# Reshaping an antibody against a Streptomyces SUKH-3 immunity protein

The target was the SUKH-3 immunity protein of a Streptomyces toxin-antitoxin system, or possibly one domain of it: MNYIESEHLAQWISSGRASVAPQEACVKFHDYLIGFPWLPTRLDWRNVDHEVVDVSGMSEPDFVARAMRYRVGAHSHLLALFSPEQPGIICAVSEGFSNLDYIFWRASGVRYFCGVDLSSSGLPLYCYEDFGEFDGLAKVMFRM

The starting binder was an antibody Fv: VH: EVKLVESEGGLVQPGSSMKFSCTASGFTVDDYRMAWVRQVPGKGLEWVANIFNEDDFKDYLDSLKSRFIISRDNAKNILYLQMSSLKSEDTATYYCARRELTGLLSYWGQGTTLTVSS VL: DIVMTQSQKFMSTSVGDRVSVTCKASQNIDKYLAWYQQKPGQSPKALIYSASSRYSGVPDRFTGSGSGTDFTLTINNVQSEDLAYFCQQNYDSYGTFGGGTKLEIK

Co-folded model of the target and the binder:
């Protein structure tokens, strides 16, 4: 039931390449997202200024370089949201984009991500407005 | 031009080991997910193993996990499949393939045939 | 394990026909499905990804459709070189294949 307990993500977390995000942050990110109009199962991107990146045929470095040009790419880390009912993960932003398919591969719910930075005190600062969505197929949407 | 070329196949006895190599040109194997797929005579295609961009992330068909090892040499641009404790059911044509982020196997080698027979 | 079933192993057809090859998944795989073509003595070639998207260079006579558990590859204007078609789920890392459907061209 808990997606983070998958063998692949558990190894990633135990190696220090990702950490478990507080569920409160995931709930707040989800609450931010539902403030936009939605289609039955996803955010209606027609109401959000965005670009779509089609990953078919792209090398991983080319995708990462493209992804780093969007607002989310200006942050040090990203939050990956699987559902408001499960913990998310936090990882370095480039690490996240290098492994986006791996992170969201078996997600049954939503596949959203947003920027995260450290505060002057070292605490995570979640930038929910700098977000994107992996459609789970071939397209990644990035808020402009 | 993207090209994948598997090493020569062979006839071996049960219990033997064998290593296939797949030489890539036109792209860097480190930049893509790579896979091995086999085709058993009279049956269909069977996924064998994936290697992700990072060498620590490898997936195998569960029944093969203890006997097969996928690896790569990034300096030589070669993907490998090390096979041990071979059985007659491992008889197949083996393909290396480049795996897209979508999961699609977009480029395939020409295939190399392993026969495991007493 | 996700089982992919192509219930028709063989289909008789003629050059110029329209045929539909079906593939059924044992569970909901959304649109995580690929189609491949294989000619005799050759390796498979990519046709369709994400259930309905044509791979680069694939002619528009190949059309993929479906989602969830039921998927169809429609081949218009069948040609003499059209032989075998395989589906593959891309839902998990194992990438299970269907058993294949061979066209028998008259």
């Amino acid at each position: 039931m808990n997606y983070i307990e998958s063998e692949h993500l558990a190894q990633w977390i135990s190696s220090g390449r990702a950490s478990v995000a507080p569920q409160e942050a995931c709930v707040k990110f989800h609450d931010y997202l539902i403030g936009f109009p939605w289609l039955p199962t996803r955010l209606d991107w027609r109401n959000v200024d965005h670009e779509v990146v089609d990953v078919s045929g792209m090398s991983e470095p080319d995708f990462v370089a493209r992804a780093m040009r969007y607002r989310v790419g200006a942050h040090s880390h990203l939050l990956a949201l699987f559902s408001p009912e499960q913990p998310g993960i936090i990882c370095a932003v480039s690490e996240g984009f290098s492994n986006l398919d791996y992170i969201f591969w078996r997600a049954s719910g939503v596949r959203y991500f947003c920027g995260v930075d450290l505060s002057s005190s070292g605490l995570p600062l979640y930038c929910y407005e700098d977000f994107g969505e992996f459609d789970g197929l071939a397209k990644v949407m990035f808020r402009m | 031009e993207v090209k994948l070329v598997e090493s020569e196949g062979g006839l071996v006895q049960p219990g033997s080991s064998m290593k296939f190599s797949c030489t890539a040109s036109g792209f860097t194997v480190d930049d893509y997910r790579m896979a091995w797929v086999r085709q058993v005579p009279g049956k269909g295609l069977e996924w064998v193993a994936n290697i992700f961009n990072e060498d620590d992330f490898k997936d195998y068909l569960d029944s093969l996990k203890s006997r097969f090892i996928i690896s790569r040499d990034n300096a030589k641009n070669i993907l490998y499949l090390q096979m041990s404790s071979l059985k007659s059911e491992d008889t197949a044509t083996y393909y290396c393939a480049r795996r897209e982020l979508t999961g699609l196997l977009s480029y395939w080698g020409q295939g190399t045939t392993l026969t495991v027979s007493s | 394990d996700i089982v992919m079933t192509q219930s028709q192993k063989f289909m008789s057809t003629s050059v110029g026909d329209r045929v539909s090859v079906t593939c059924k998944a044992s569970q909901n795989i959304d649109k995580y499905l690929a189609w491949y073509q294989q000619k005799p003595g050759q390796s498979p070639k990519a046709l369709i990804y994400s259930a309905s998207s044509r791979y680069s260079g694939v002619p528009d006579r190949f059309t993929g459709s479906g989602s969830g558990t039921d998927f169809t590859l429609t081949i218009n204007n069948v040609q003499s070189e059209d032989l075998a078609y395989f589906c593959q789920q891309n839902y998990d890392s194992y990438g299970t294949f269907g058993g294949g459907t061979k066209l028998e061209i008259k």

The site on the target included a helical patch with Glu7, His8 and Trp12, the nearby Arg17, and a loop from Val55 to Ser59 leading into Glu60 and Phe63. It also took in a helix bearing Asp101 and Tyr102, the loop residues Trp105 and Arg106, and a stretch from Gly136 to Ala138.

Binder residues are marked HC for heavy chain or LC for light chain and numbered sequentially along each. Unmarked residues belong to the target. All structures and binding outcomes here were computed, and none was measured in an experiment.

## 1. HC Asp31Ser/LC Ser93Asp

The binder with HC Asp31Ser/LC Ser93Asp was predicted to underperform the starting design. The substitutions took a negative charge out of CDR-H1 and put one into CDR-L3. Neither antibody could be placed reliably on the target, so contacts could not explain the loss.

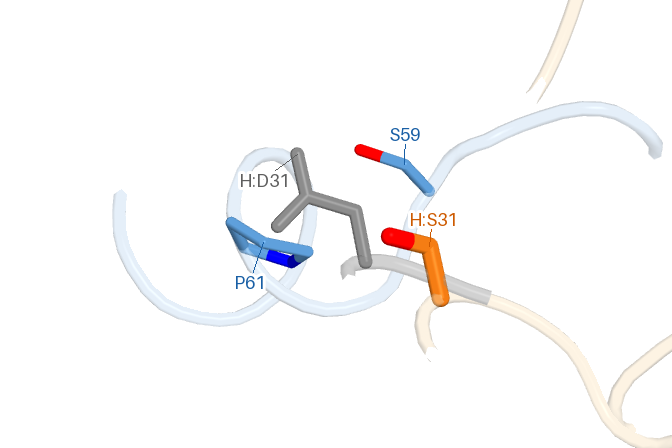
HC Asp31Ser with target Ser59 and Pro61, showing the old side chain in gray, the new one in orange and target residues in blue. Throughout, dashed lines are the polar contacts of just the one model drawn; a bond that most other predictions lack is treated as absent in the text.

## 2. LC Ser93Arg/Tyr94Gly

As I read the prediction, LC Ser93Arg/Tyr94Gly was a loss for binding relative to the start. CDR-L3 gained a positive charge and gave up an aromatic ring for a flexible glycine. The binding geometry remained too uncertain to suggest a cause.

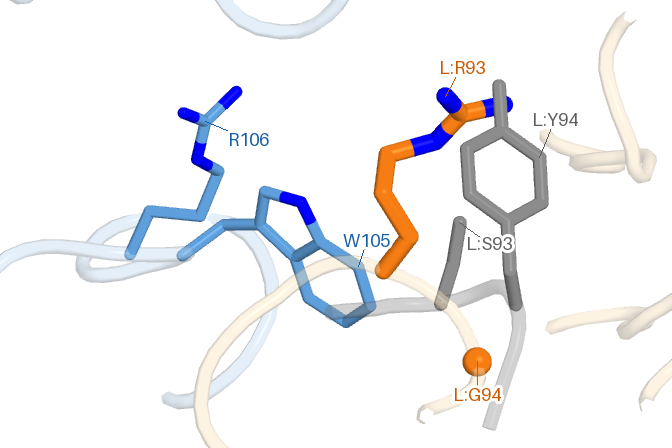
LC Ser93Arg/Tyr94Gly with target Trp105 and Arg106.

## 3. HC Glu54His/Asp56Ser

Carrying HC Glu54His/Asp56Ser, the binder formed a weaker predicted interaction than the starting design did. Removing these acidic side chains from CDR-H2 did not settle the antibody into a trustworthy position, leaving no contacts to interpret.

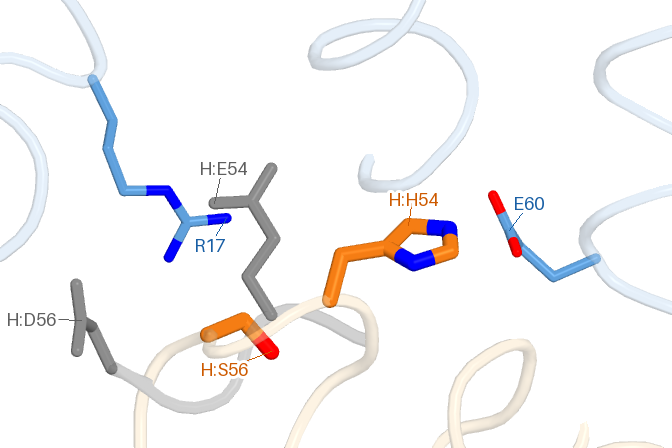
HC Glu54His/Asp56Ser with target Arg17 and Glu60, the old binder laid onto the new pose.

## 4. HC Thr102Ile/LC Ser50Val

Our model suggested that HC Thr102Ile/LC Ser50Val hindered recognition of the target. Both substitutions replaced a small hydroxyl-bearing side chain with a hydrophobic one, in CDR-H3 and CDR-L2 respectively. The interface was again unresolved, and the start remained the best design so far.

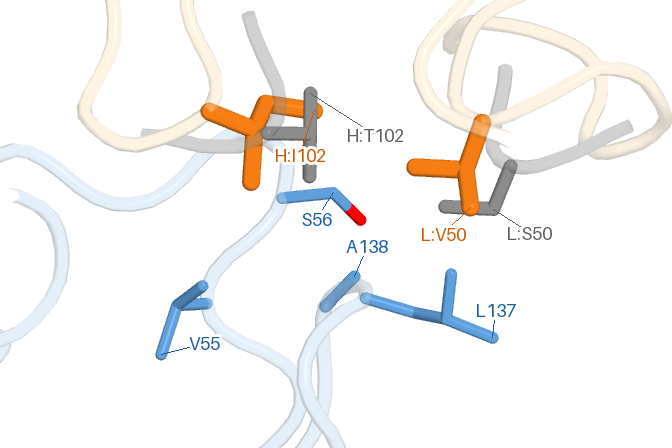
HC Thr102Ile/LC Ser50Val with target Val55, Ser56, Leu137 and Ala138.

## 5. HC Glu54Ser/Gly103Arg

The binder with HC Glu54Ser/Gly103Arg was predicted to outbind the start by a wide margin, and both substitutions were carried forward.

A defined interface now appeared. HC Arg103, in CDR-H3, hydrogen-bonded to the backbone of Asp101 and Trp105 and lay against Trp105. HC Ser54, in CDR-H2, only grazed Arg17. Arginine can donate hydrogen bonds to backbone carbonyls while resting on an aromatic ring, so it plausibly supplied an anchor that glycine could not. Its contribution could not be separated from the serine's, however.

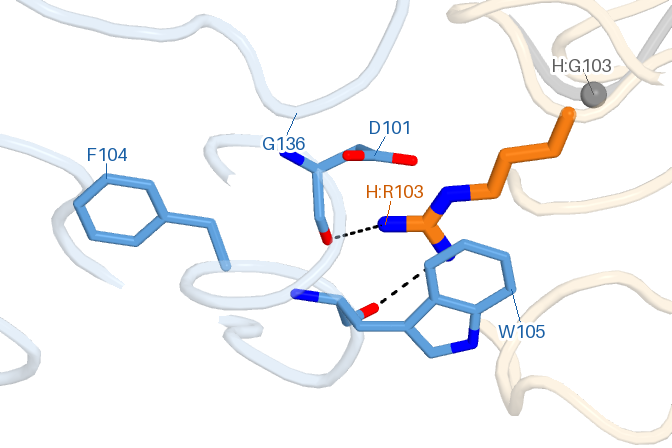
HC Gly103Arg with target Asp101, Phe104, Trp105 and Gly136.

## 6. HC Arg103Gly/LC Tyr94Pro

The way I saw it, HC Arg103Gly/LC Tyr94Pro was a loss for predicted binding against the best design so far. Glycine kept none of the arginine's hold on Asp101 and Trp105, and the CDR-L3 proline lost the tyrosine's faint contact with Glu7.

Elsewhere, HC Phe57 left Trp12 and Arg17, and HC Arg99 left Trp105. A new salt bridge from LC Asp92 to Arg106 apparently did not compensate. This fitted an anchoring role for HC Arg103, though the proline may also have hurt.

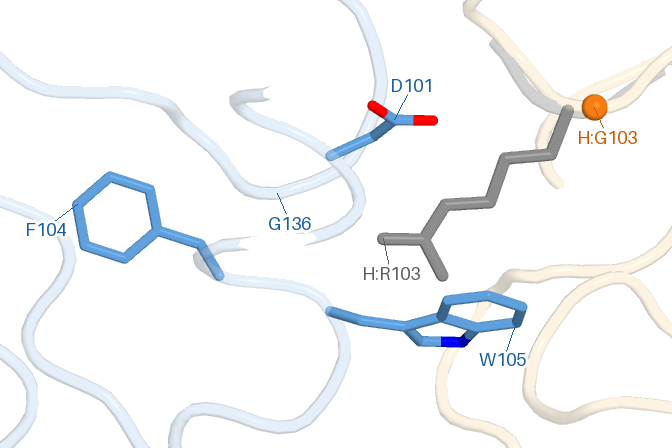
HC Arg103Gly with target Asp101, Phe104, Trp105 and Gly136.

## 7. LC Asn90Ala/Tyr91Val

With LC Asn90Ala/Tyr91Val, the modelled interaction was weaker than that of the best design so far. Both original CDR-L3 residues had hydrogen-bonded to Trp105 through their backbones. The alanine made no lasting contact, and the valine merely brushed Arg106. Side chains help set a loop's shape, so the smaller pair may have left this one poorly positioned, with little packing to offer in return.

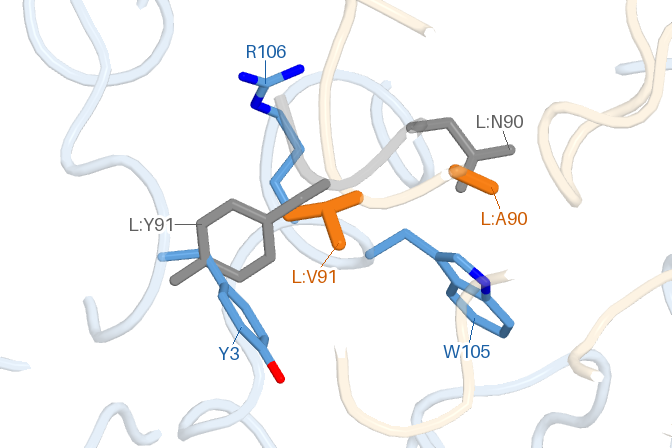
LC Asn90Ala/Tyr91Val with target Tyr3, Trp105 and Arg106.

## 8. HC Leu101Tyr/Arg103His

Our model indicated that HC Leu101Tyr/Arg103His impaired recognition. In CDR-H3, HC Leu101 had nestled against Val55, Met58, Glu60 and Phe63. The tyrosine reached further, hydrogen-bonding to the backbone of Phe97, Leu100 and Asp101, but HC His103 lost the arginine's grip on Trp105 and scarcely reached Asp101.

The antibody also shifted, separating HC Asp31 from Glu60 and Pro61 and breaking the bond from HC Asn53 to Glu60. The tyrosine's new contacts seemingly counted for less than these losses.

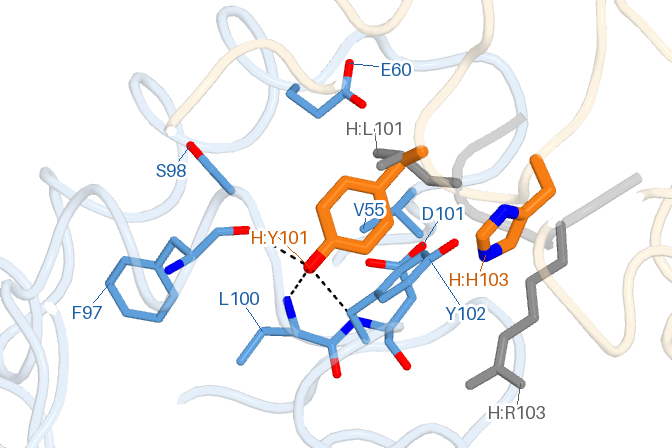
HC Leu101Tyr/Arg103His with target Val55, Glu60, Phe97, Ser98, Leu100, Asp101 and Tyr102.

## 9. HC Asn53Gly/LC Tyr91Phe

The HC Asn53Gly/LC Tyr91Phe mutant was predicted to outbind the best design so far, and both substitutions were kept. In CDR-H2, glycine gave up the asparagine's hydrogen bond and packing with Glu60. LC Phe91 leaned on Arg106, whereas the tyrosine had made a backbone hydrogen bond to Trp105.

LC Asp92 gained packing on Trp105 as HC Arg99 lost it. HC Phe57 moved from Trp12 and Arg17 to Glu7, and HC Asp59 came close to the like charge of Glu7. A ring against arginine can be favorable, and glycine may have relaxed its loop, but these mixed changes did not clearly explain the gain.

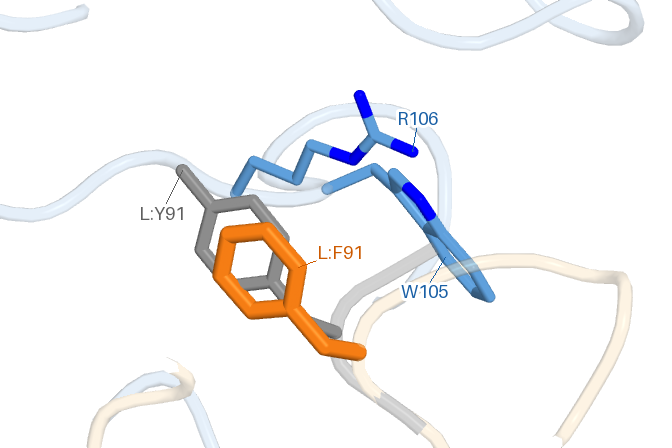
LC Tyr91Phe with target Trp105 and Arg106.

## 10. HC Phe52Leu/Arg103Glu

To my eye, HC Phe52Leu/Arg103Glu was a large loss for computed binding. The CDR-H2 leucine still met His8 and Tyr102, as the phenylalanine had. The glutamate, however, gave up the arginine's bond to the Asp101 backbone and its packing on Trp105, and put a negative charge beside Asp101. Repulsion seemed the likeliest cause, although losing the aromatic ring could have added to it.

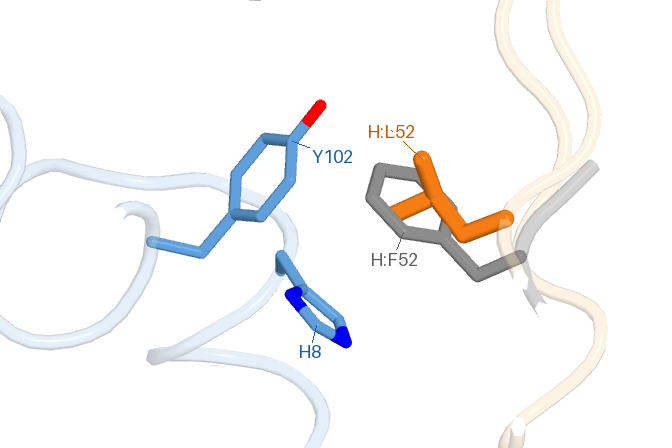
HC Phe52Leu with target His8 and Tyr102.

## 11. HC Arg99Tyr/LC Tyr49Ile

Carrying HC Arg99Tyr/LC Tyr49Ile, the binder formed a far weaker predicted interaction than the best design so far. HC Arg99 in CDR-H3 had hydrogen-bonded to Tyr102, and the framework residue LC Tyr49 had rested on Ser56. Neither replacement held a stable contact.

HC Arg33 also lost its bond to the Ser98 backbone, and HC Thr102 its packing on Ser56. One or both original residues may therefore have supported the surrounding interface.

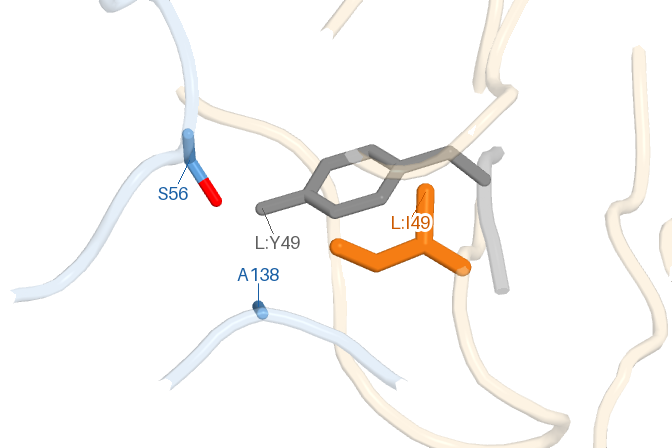
LC Tyr49Ile with target Ser56 and Ala138.

## 12. HC Tyr32Trp/Asp55Ser

Our model suggested that HC Tyr32Trp/Asp55Ser enhanced recognition, and this mutant became the best design so far. In CDR-H1, the tyrosine had covered only Ser59, while the larger tryptophan spread across Gly57, Met58 and Ser59.

In CDR-H2, HC Asp55 had made a salt bridge with Arg17 and a hydrogen bond to His8. The serine instead bonded to Asn99 and, through its backbone, to Arg17. HC Phe52 gained contact with Trp105, and HC Phe57 moved from Glu7, His8 and Gln11 onto Trp12 and Tyr102. Broader aromatic packing may have outweighed the lost salt bridge, though neither substitution was tested alone.

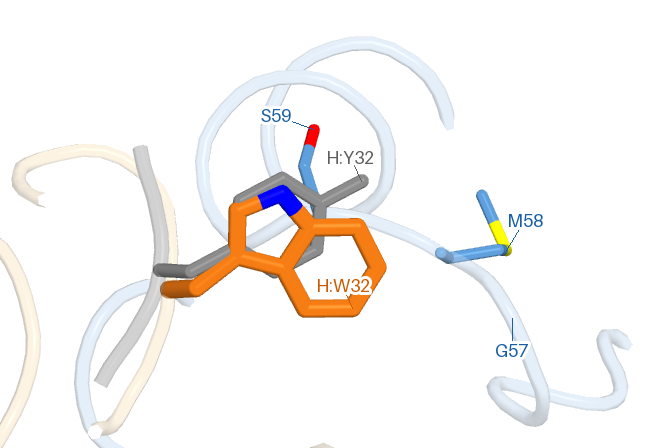
HC Tyr32Trp with target Gly57, Met58 and Ser59.

## 13. HC Trp32Pro/LC Phe91Met

I read HC Trp32Pro/LC Phe91Met as a large loss for predicted binding. Proline abandoned the tryptophan's contacts from Gly57 to Ser59, and methionine traded the phenylalanine's packing on Arg106 for a glancing touch on Trp105.

Hydrogen bonds from HC Asp31 to Glu60 and from HC Glu100 to Gly57 vanished, as did the packing of LC Tyr49 on Ala138. New salt bridges joined HC Lys65 to Glu7 and HC Arg99 to Asp101, but apparently could not replace the lost fit.

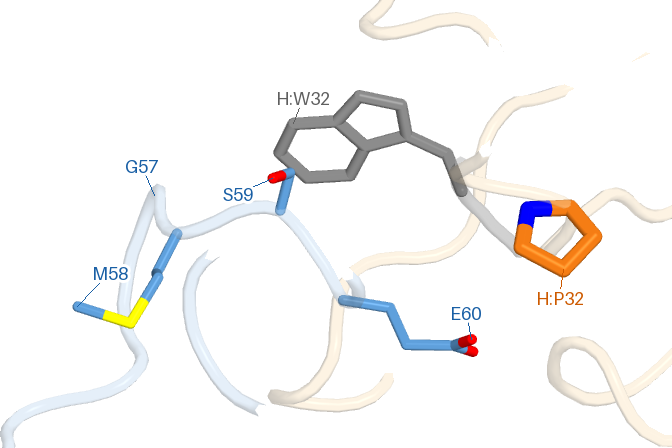
HC Trp32Pro with target Gly57, Met58, Ser59 and Glu60.

## 14. HC Glu100Asp/LC Ser93Gly

With HC Glu100Asp/LC Ser93Gly, the modelled interaction roughly matched that of the best design so far, and the pair was not kept. The shorter CDR-H3 aspartate lost the glutamate's hydrogen bond to the Gly57 backbone. LC Ser93 had only skimmed Glu7, His8 and Trp105, and glycine still skimmed Trp105. Neither original side chain appeared critical, unless opposing effects cancelled.

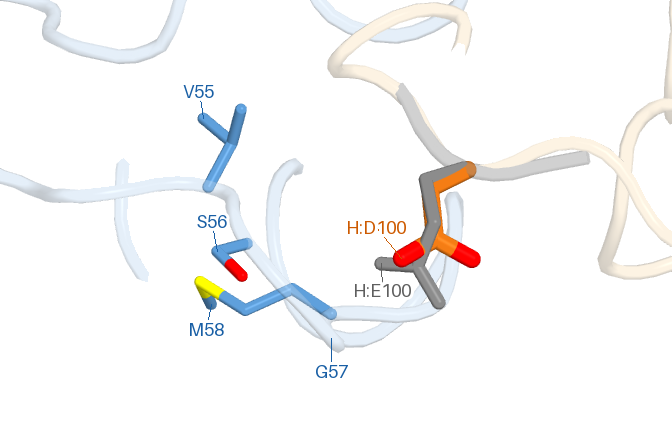
HC Glu100Asp with target Val55, Ser56, Gly57 and Met58.

## 15. HC Arg103Tyr/LC Tyr55Leu

Carrying HC Arg103Tyr/LC Tyr55Leu, the binder was predicted to bind more weakly than the best design so far. By this stage, the steady contact of HC Arg103 was its packing on Trp105. The tyrosine instead lay against Asp101 and bonded to its backbone. In CDR-L2, leucine lost a marginal contact with Ser56.

HC Phe52 and HC Arg99 came off Trp105 and HC Thr102 came off Val55, although LC Ser93 gained packing on Trp105. This hinted that heavy-chain coverage of Trp105 mattered more than a bond to Asp101.

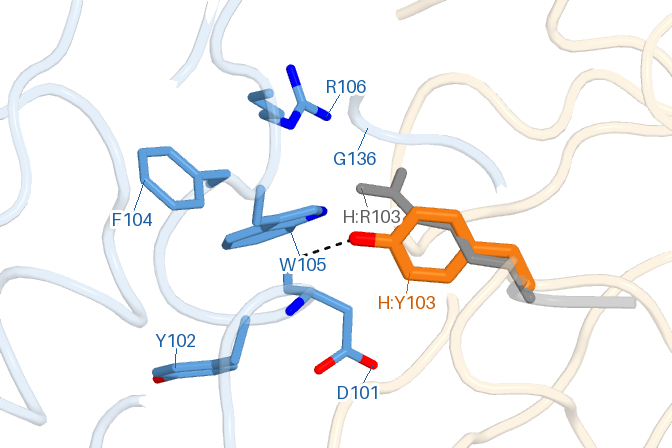
HC Arg103Tyr with target Asp101, Tyr102, Phe104, Trp105, Arg106 and Gly136.

## What this target wants from a binder

The best design overall was mutant 12, which carried HC Tyr32Trp/Asn53Gly/Glu54Ser/Asp55Ser/Gly103Arg and LC Tyr91Phe. It had a confidently modelled interface and was predicted to bind far better than the start.

Its sequence was: VH: EVKLVESEGGLVQPGSSMKFSCTASGFTVDDWRMAWVRQVPGKGLEWVANIFGSSDFKDYLDSLKSRFIISRDNAKNILYLQMSSLKSEDTATYYCARRELTRLLSYWGQGTTLTVSS VL: DIVMTQSQKFMSTSVGDRVSVTCKASQNIDKYLAWYQQKPGQSPKALIYSASSRYSGVPDRFTGSGSGTDFTLTINNVQSEDLAYFCQQNFDSYGTFGGGTKLEIK

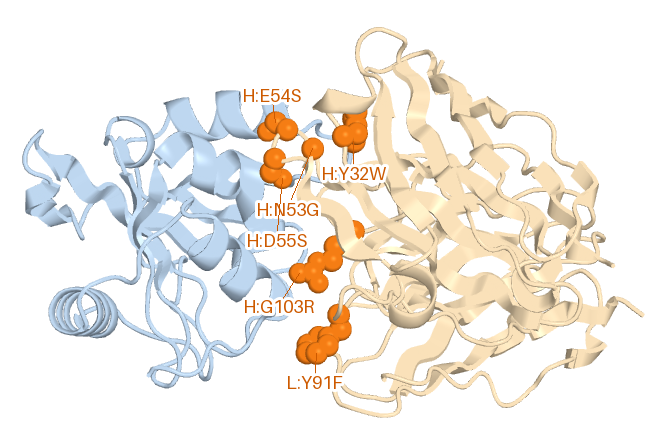
The whole final complex, with the target in pale blue, the binder in pale orange and side chains that differ from the start as orange spheres.

Substitutions always came in pairs, so preferences at single positions remain inferences. The predictions most consistently favored arginine at HC 103, which joined HC Arg99 and HC Phe52 around Trp105. Positive charge also appeared to suit the target's acids, with HC Arg33 forming salt bridges to Glu60 and Asp101.

Along the target's Val55 loop, the predictions favored a broad aromatic at HC 32, leucine at HC 101 against Val55 and Phe63, and tyrosine at LC 49 against Ser56 and Ala138. Elsewhere they favored phenylalanine at LC 91 against Arg106, and small residues at HC 53 to 55, where the serines bonded to Glu60, Arg17 and Asn99.

They disfavored replacing HC Arg103, above all with an acid beside Asp101. The other large predicted losses came from pairs that removed HC Arg99 with LC Tyr49, or HC Trp32 with LC Phe91. New hydrogen bonds or salt bridges did not rescue mutants that gave up the central packing on Trp105 or the Val55 loop.